# Changing an antibody Fv against a Pseudomonas colicin D immunity domain

The target was a colicin D immunity protein domain-containing protein from Pseudomonas.

Target sequence: MSMEMIDIAKKLLASSIDGKTFSEEFFKTWRSERDSGVLAQDDASLGRCLSLMFGLADSFTEGKKERPGELTEGELKIALSDLLKEYKYI

Starting Fv, with the heavy chain (HC) and light chain (LC) each numbered sequentially: VH: QITLKESGPTLVKPTQTLTLTCTFSGFSLSATFKDFSWIRQPPGKALEWLASIWIINKKHYNPSLKSRLTVTKDTSKNQVVLTMTNMDPVDTATYYCARIRKSRLAYWGQGTLVTVSS VL: DIQMTQSPSSLSTSVGDRVTITCRASQDVSKYLAWYQQKPGKAPKLLIYDASNLQSGVASRFSGSGSGTDFTFTISSLQPEDVATYFCQQYRYSPLTFGQGTKLEIK

All structures and outcomes below came from computation, and none was measured in an experiment.

## Mutant 1

Changing LC tyrosine 91 to proline and LC arginine 92 to leucine seemed to diminish predicted affinity sharply. In the starting design, LC Tyr91 had rested against target Arg67, while LC Arg92 had only grazed the target loop from Glu66 to Pro68. The mutant could not be placed reliably on the target, so any explanation is a guess, but proline removed an aromatic ring and may have distorted CDR-L3. The starting design remained the parent sequence.

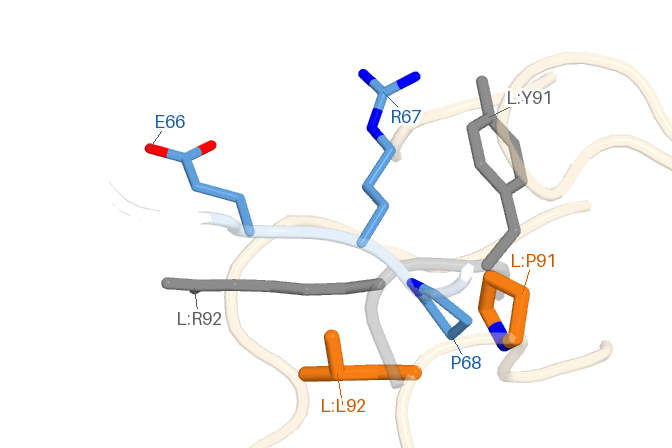
LC tyrosine 91 to proline and LC arginine 92 to leucine, with old side chains in gray, new ones in orange, and target Glu66, Arg67 and Pro68 in blue. Throughout, dashed lines are the polar contacts of just the one model drawn; the text follows the consensus of the predictions, so the two can differ.

## Mutant 2

Changing HC leucine 29 to phenylalanine, HC phenylalanine 33 to tryptophan and LC serine 94 to valine was predicted to make binding stronger. HC Phe29 kept the leucine's contact with target Trp30 and also reached target Leu39, Gly47 and Ser51. HC Trp33 settled on target Leu52, where the phenylalanine had found no steady partner. LC Val94 turned a glancing contact with target Pro68 into proper packing, and HC Lys102 gained a salt bridge to target Asp58.

All three side chains grew, so burial of more nonpolar surface probably helped, though none could be credited alone. This mutant became the parent sequence.

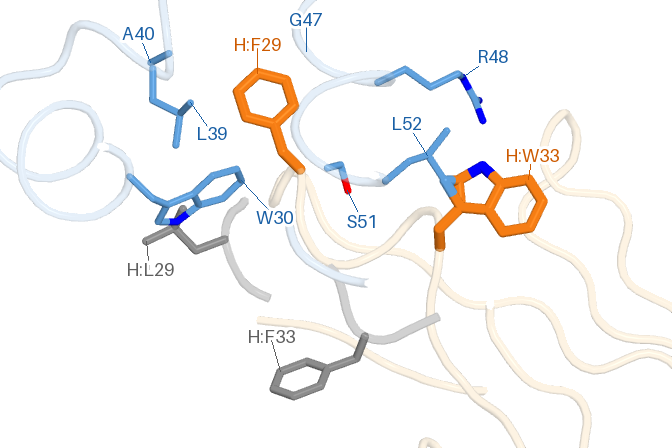
HC leucine 29 to phenylalanine and HC phenylalanine 33 to tryptophan near target Trp30, Leu39, Ser51 and Leu52, with the old binder laid onto the new pose.

## Mutant 3

Grafting HC phenylalanine 29 to histidine, HC arginine 101 to histidine and HC serine 103 to alanine onto the parent sequence left its modelled grip about the same. HC His29 only brushed the target, and HC His101 gave up the arginine's salt bridge to target Asp58. HC Ala103 still lay against target Arg67 but lost the hydrogen bond to the backbone of target Pro68. The contacts did not explain why these losses cost so little. The changes were not kept.

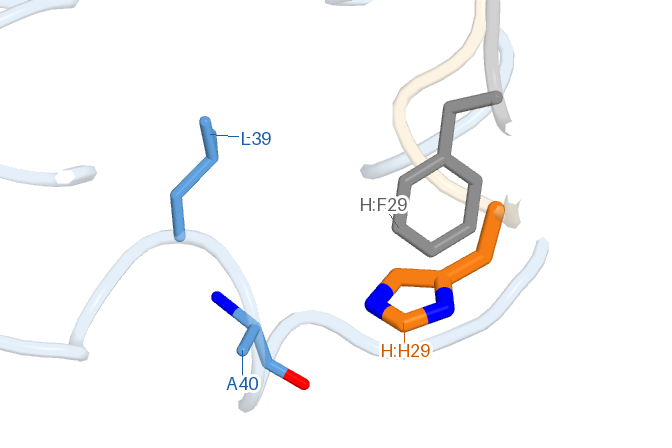
HC phenylalanine 29 to histidine with target Leu39 and Ala40, the old binder overlaid on the new pose.

## Mutant 4

Changing HC threonine 32 to aspartate and HC aspartate 35 to tyrosine appeared to lower computed affinity. HC Asp32 lost the threonine's packing against target Arg48, and HC Phe29 came away from target Leu39. HC Tyr35 merely traded a faint contact with target Ser59 for one with target Pro68. Its ring may have crowded the neighbouring loops while offering little in return. Both changes were dropped.

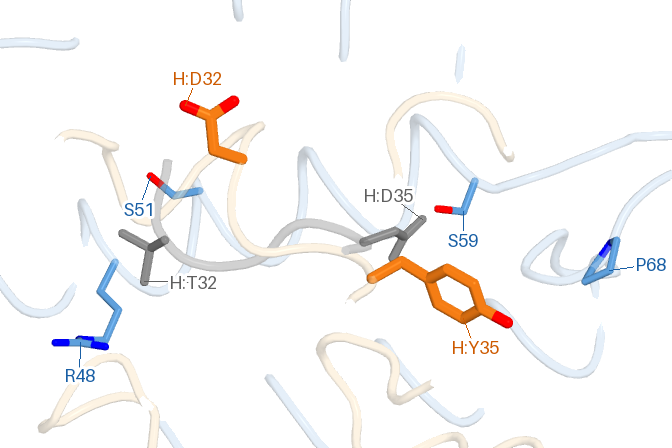
HC threonine 32 to aspartate and HC aspartate 35 to tyrosine, with target Arg48, Ser51, Ser59 and Pro68.

## Mutant 5

In the prediction, changing HC lysine 34 to glutamate and HC isoleucine 55 to threonine made binding much the same. HC position 34 hardly met the target with either charge, and the smaller HC Thr55 lost the isoleucine's packing on target Gly55 and Leu56. The pose shifted, bringing HC Trp33 onto target Ala79 and Asp82, while HC Phe29 exchanged target Leu39 and Gly47 for Arg48. Gains and losses plausibly cancelled, and the parent sequence stayed.

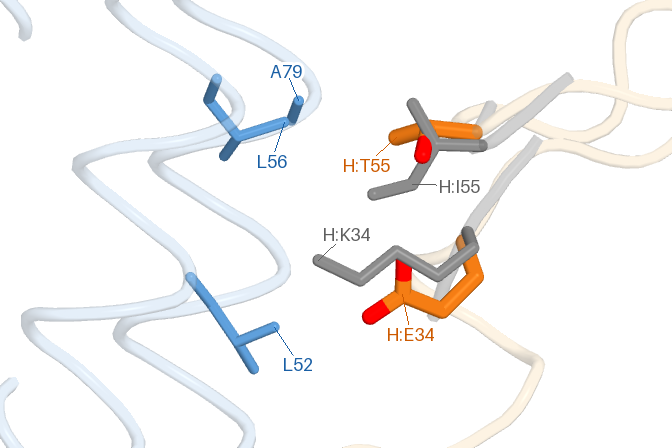
HC lysine 34 to glutamate and HC isoleucine 55 to threonine near target Leu52, Leu56 and Ala79, with the old binder laid onto the new pose.

## Mutant 6

Introducing HC threonine 32 to aspartate and HC arginine 101 to lysine left the predicted hold on the target essentially unchanged. Neither new residue made a steady contact, so their predecessors' packing on target Arg48 and salt bridge to target Asp58 were lost. As in mutant 3, that bridge looked dispensable. Tolerance of HC Asp32 here also hinted that HC Tyr35 had been the problem in mutant 4. Neither change was carried forward.

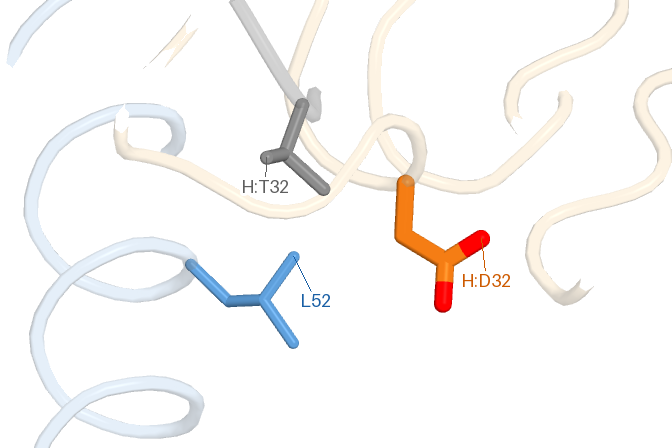
HC threonine 32 to aspartate with target Leu52, the old binder overlaid on the new pose.

## Mutant 7

Changing HC isoleucine 55 to leucine and LC leucine 96 to isoleucine seemed to reduce modelled affinity. HC Leu55 kept target Gly55 and Leu56 and added Leu52, while LC Ile96 lost a marginal contact with target Pro68. Elsewhere, HC Phe29 left target Leu39 and Gly47, and HC Arg101 lost its salt bridge. Merely moving a branch point in two side chains may have disturbed the wider fit. The mutant was set aside.

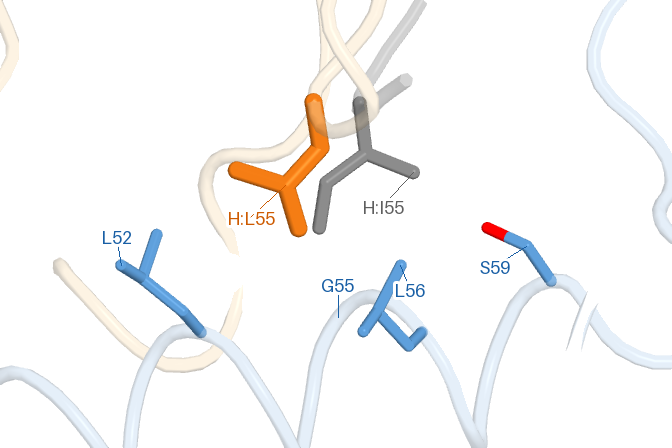
HC isoleucine 55 to leucine with target Leu52, Gly55, Leu56 and Ser59.

## Mutant 8

Changing HC histidine 60 to tryptophan and HC serine 103 to glutamine was computed to make binding weaker. HC Trp60 covered target Gly69 as well as Pro68, but HC Trp54 moved off Pro68 onto target Ser59 and Leu71, and HC Ile56 lost its contact with that leucine. HC Gln103 kept neither the serine's packing on target Arg67 nor its hydrogen bond, perhaps because it was too long for the space. The parent sequence was retained.

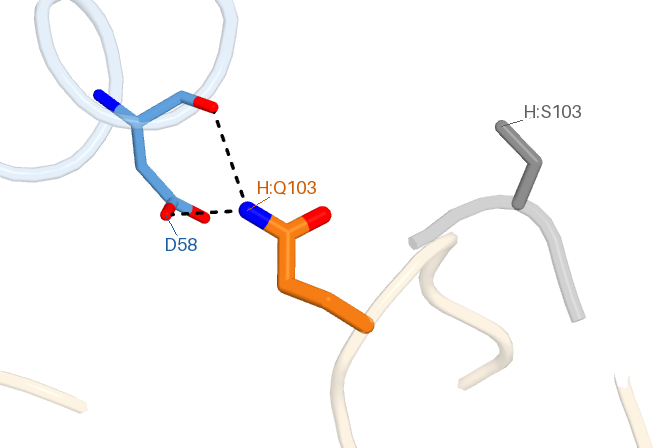
HC serine 103 to glutamine with target Asp58, the old binder laid onto the new pose.

## Mutant 9

Grafting LC tyrosine 91 to leucine and LC leucine 96 to lysine onto the parent sequence loosened its predicted grip. LC Leu91 only skimmed target Arg67, where the tyrosine had packed. LC Lys96 pressed more closely on target Pro68, but HC Lys102 lost its salt bridge to target Asp58 and HC Ser103 its hydrogen bond. A charge may have been costly at LC position 96, which usually lies partly buried between the antibody chains. Neither change was kept.

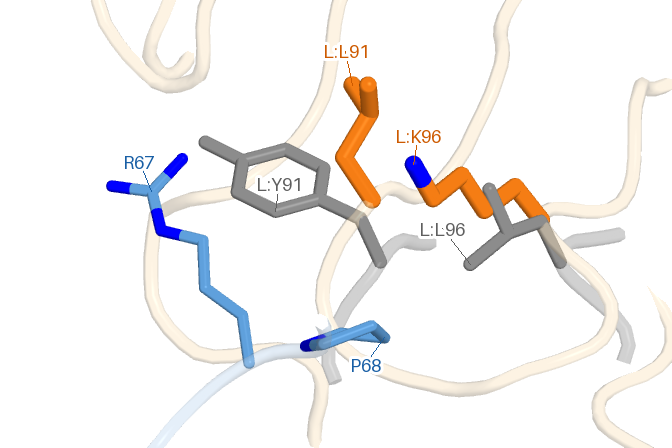
LC tyrosine 91 to leucine and LC leucine 96 to lysine, with target Arg67 and Pro68.

## Mutant 10

Changing HC phenylalanine 29 to proline, HC lysine 58 to alanine and HC serine 103 to valine appeared to cut predicted affinity severely. No dependable pose emerged. Removing HC Lys58 from beside target Lys65 should have eased repulsion, so the other changes looked more suspect. Proline replaced a well-packed ring and constrained the backbone, while valine put a branched side chain where serine had fitted against target Arg67 and Pro68. The mutant was discarded.

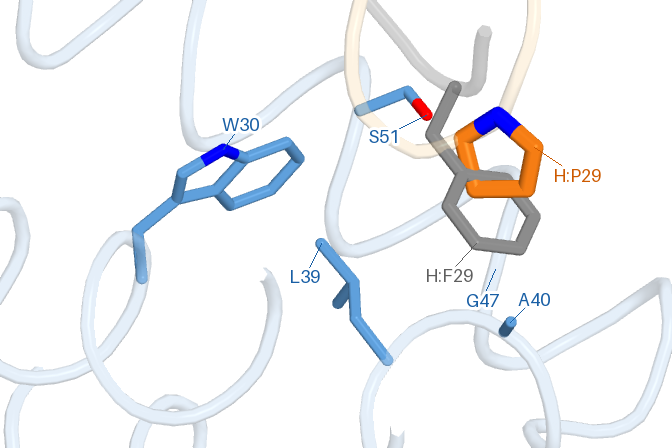
HC phenylalanine 29 to proline with target Trp30, Leu39, Gly47 and Ser51.

## Mutant 11

By this prediction, changing HC tryptophan 54 to tyrosine and LC tyrosine 91 to leucine made little difference to binding. HC Tyr54 covered target Pro68 and Gly69 as the tryptophan had, consistent with aromatic rings stacking well on proline. LC Leu91 again only skimmed target Arg67, and HC Ser103 lost its hydrogen bond. A new salt bridge from LC Asp50 to target Arg67 may have compensated. The parent sequence stood.

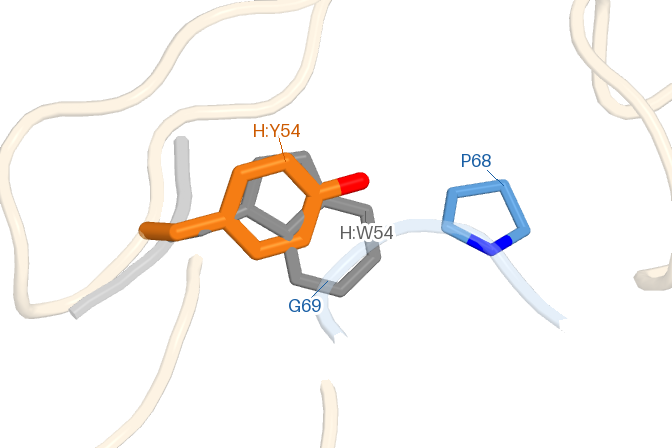
HC tryptophan 54 to tyrosine with target Pro68 and Gly69.

## Mutant 12

Introducing HC arginine 104 to aspartate, LC tyrosine 32 to aspartate and LC leucine 96 to methionine greatly loosened the modelled grip, leaving no trustworthy pose. HC Arg104 had sat near the like-charged target Arg67, so an acid there might have seemed helpful. However, LC Tyr32 had packed against target Glu66 and Arg67 and hydrogen bonded to the glutamate. An aspartate probably lost that packing and may have repelled target Glu66. None of the changes was kept.

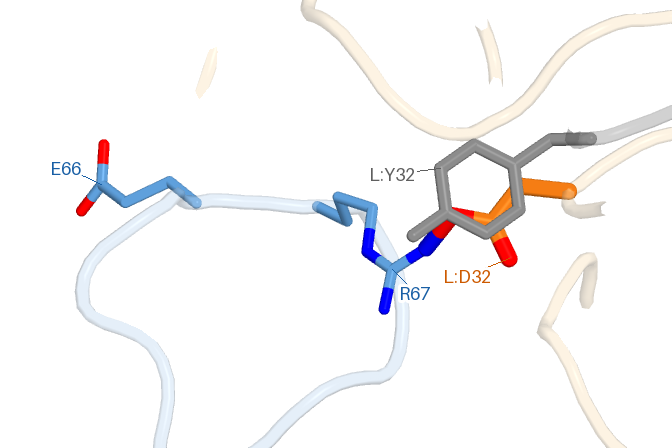
LC tyrosine 32 to aspartate with target Glu66 and Arg67.

## Mutant 13

Changing HC phenylalanine 29 to tyrosine and HC threonine 32 to arginine seemed to enhance predicted affinity. The pose shifted, and HC Tyr29 lay on target Arg48 and Leu52 instead of the patch around target Trp30. Where the threonine had touched target Arg48, HC Arg32 formed a salt bridge with target Asp82. HC Trp33 gained target Ala79, Asp82 and Leu83.

Closer engagement of this acidic helix apparently outweighed the loss of the HC Arg101 salt bridge and of HC Ile55's contact with target Gly55. This mutant became the parent sequence.

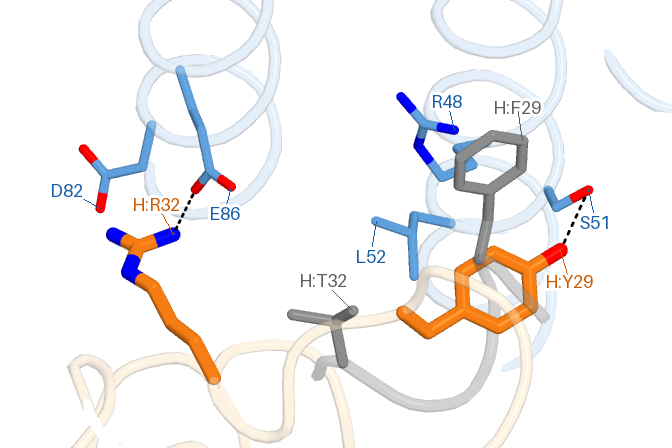
HC phenylalanine 29 to tyrosine and HC threonine 32 to arginine near target Arg48, Leu52, Asp82 and Glu86, with the old binder laid onto the new pose.

## Mutant 14

Changing HC tyrosine 29 to arginine, HC histidine 60 to tyrosine and HC serine 103 to isoleucine was predicted to make binding far weaker. The complex could not be modelled with confidence. HC His60 had made little contact, but HC Arg29 put a positive charge where a ring had rested on target Arg48. HC Ile103 may also have crowded target Arg67 and Pro68, as suspected for glutamine and valine. The parent sequence stayed.

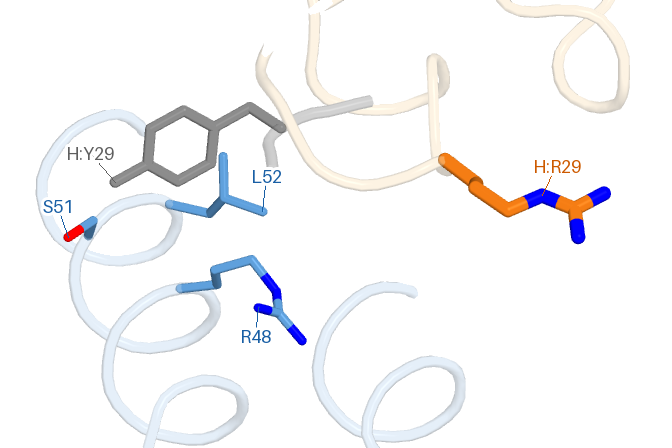
HC tyrosine 29 to arginine near target Arg48, Ser51 and Leu52, with the mutant laid onto the earlier design's pose.

## Mutant 15

Grafting HC lysine 58 to isoleucine and HC histidine 60 to aspartate onto the parent sequence improved its computed grip. HC Lys58 had been close to target Lys65, whereas the uncharged HC Ile58 packed against target Glu75. HC Asp60, like the histidine, only grazed target Pro68. HC Trp33 added target Leu56, HC Ile56 reached target Ile78, and HC Ser103 gained a hydrogen bond to target Arg67, although HC Lys102 lost some contacts.

Less repulsion and broader packing were the likely reasons. Both changes entered the parent sequence.

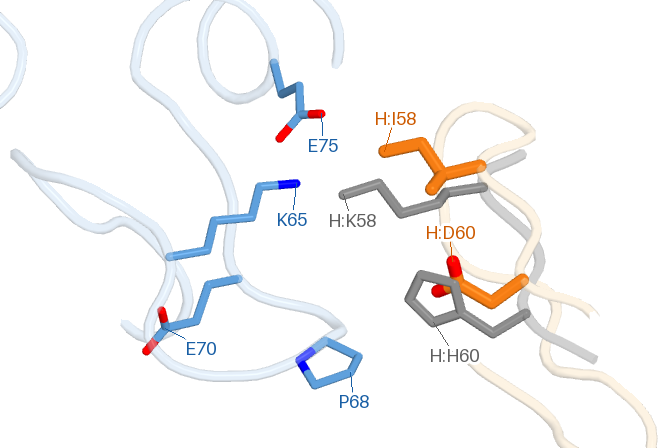
HC lysine 58 to isoleucine and HC histidine 60 to aspartate, with target Lys65, Pro68, Glu70 and Glu75.

## Mutant 16

Changing HC tyrosine 29 to phenylalanine and HC lysine 34 to leucine seemed to leave predicted affinity intact. HC Phe29 sat on target Arg48 and Leu52 just as the tyrosine had, and HC Leu34 lost only a faint contact with target Leu52. The hydroxyl at HC position 29 therefore looked unimportant. The changes were not adopted.

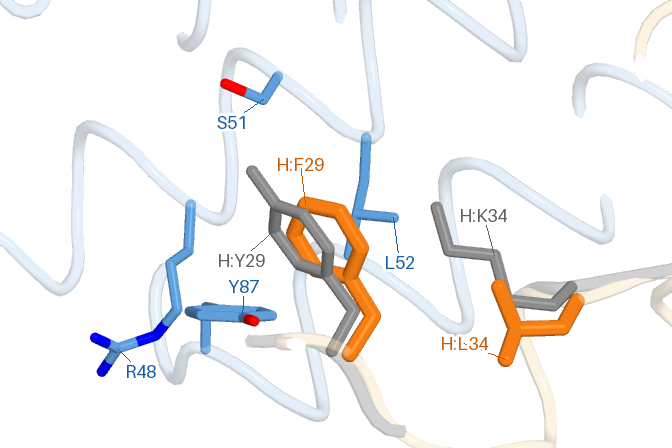
HC tyrosine 29 to phenylalanine and HC lysine 34 to leucine, with target Arg48, Ser51, Leu52 and Tyr87.

## Mutant 17

In the prediction, changing HC tyrosine 29 to phenylalanine and LC serine 30 to asparagine made no real difference to binding. The ring again kept its partners, and LC Asn30 just brushed target Glu66, where the serine had made no steady contact. With mutant 16, this suggested that the gain in mutant 13 owed more to HC Arg32 than to HC Tyr29. The parent sequence was left as it was.

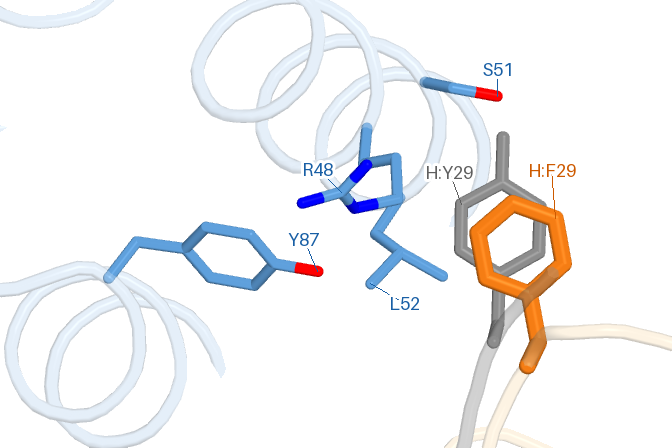
HC tyrosine 29 to phenylalanine with target Arg48, Ser51, Leu52 and Tyr87.

## The final design and what the target wants

The best design was mutant 15, which was predicted to bind far better than the starting Fv. It carried HC Tyr29, Arg32, Trp33, Ile58 and Asp60, plus LC Val94, accumulated from mutants 2, 13 and 15.

Final sequence: VH: QITLKESGPTLVKPTQTLTLTCTFSGFSYSARWKDFSWIRQPPGKALEWLASIWIINIKDYNPSLKSRLTVTKDTSKNQVVLTMTNMDPVDTATYYCARIRKSRLAYWGQGTLVTVSS VL: DIQMTQSPSSLSTSVGDRVTITCRASQDVSKYLAWYQQKPGKAPKLLIYDASNLQSGVASRFSGSGSGTDFTFTISSLQPEDVATYFCQQYRYVPLTFGQGTKLEIK

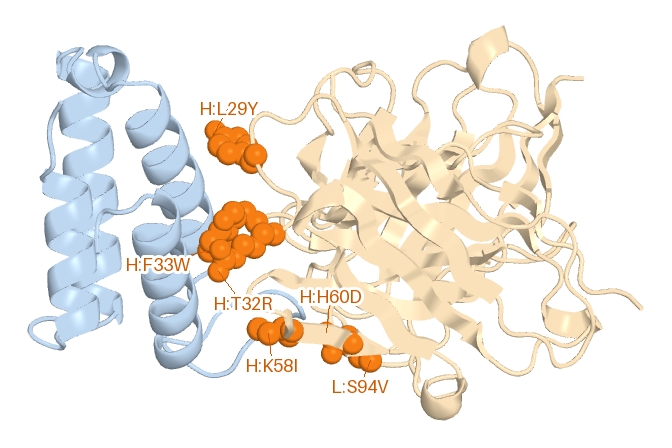
The whole final complex, with the target in pale blue, the binder in pale orange and side chains that differ from the start as orange spheres.

On the target's helices, the predictions favored broad packing with a complementary charge. An aromatic ring at HC position 29 covered target Arg48 and Leu52, and HC Trp33 spanned target Leu52, Leu56, Ala79 and Leu83 while hydrogen bonding to target Glu86. HC Arg32 paired with target Asp82 and Glu86, and HC Lys102 with target Asp58. Isoleucines at HC positions 55, 56 and 58 together covered target Leu71, Glu75, Ile78 and Ala79.

Around the target loop from Glu66 to Gly69, they favored rings at HC position 54 and LC position 32, supported by LC Tyr91 and the nonpolar LC Val94. HC position 103 appeared to need a small residue, either serine or alanine.

The predictions argued against larger side chains at HC position 103, proline or arginine at HC position 29, proline at LC position 91, aspartate at LC position 32, tyrosine at HC position 35, and replacing LC Leu96. Each of these came with other changes, so they are warnings rather than isolated effects. Removing a like-charge pairing was favored only in a mutant that also preserved the aromatic contacts and the small residue at HC position 103.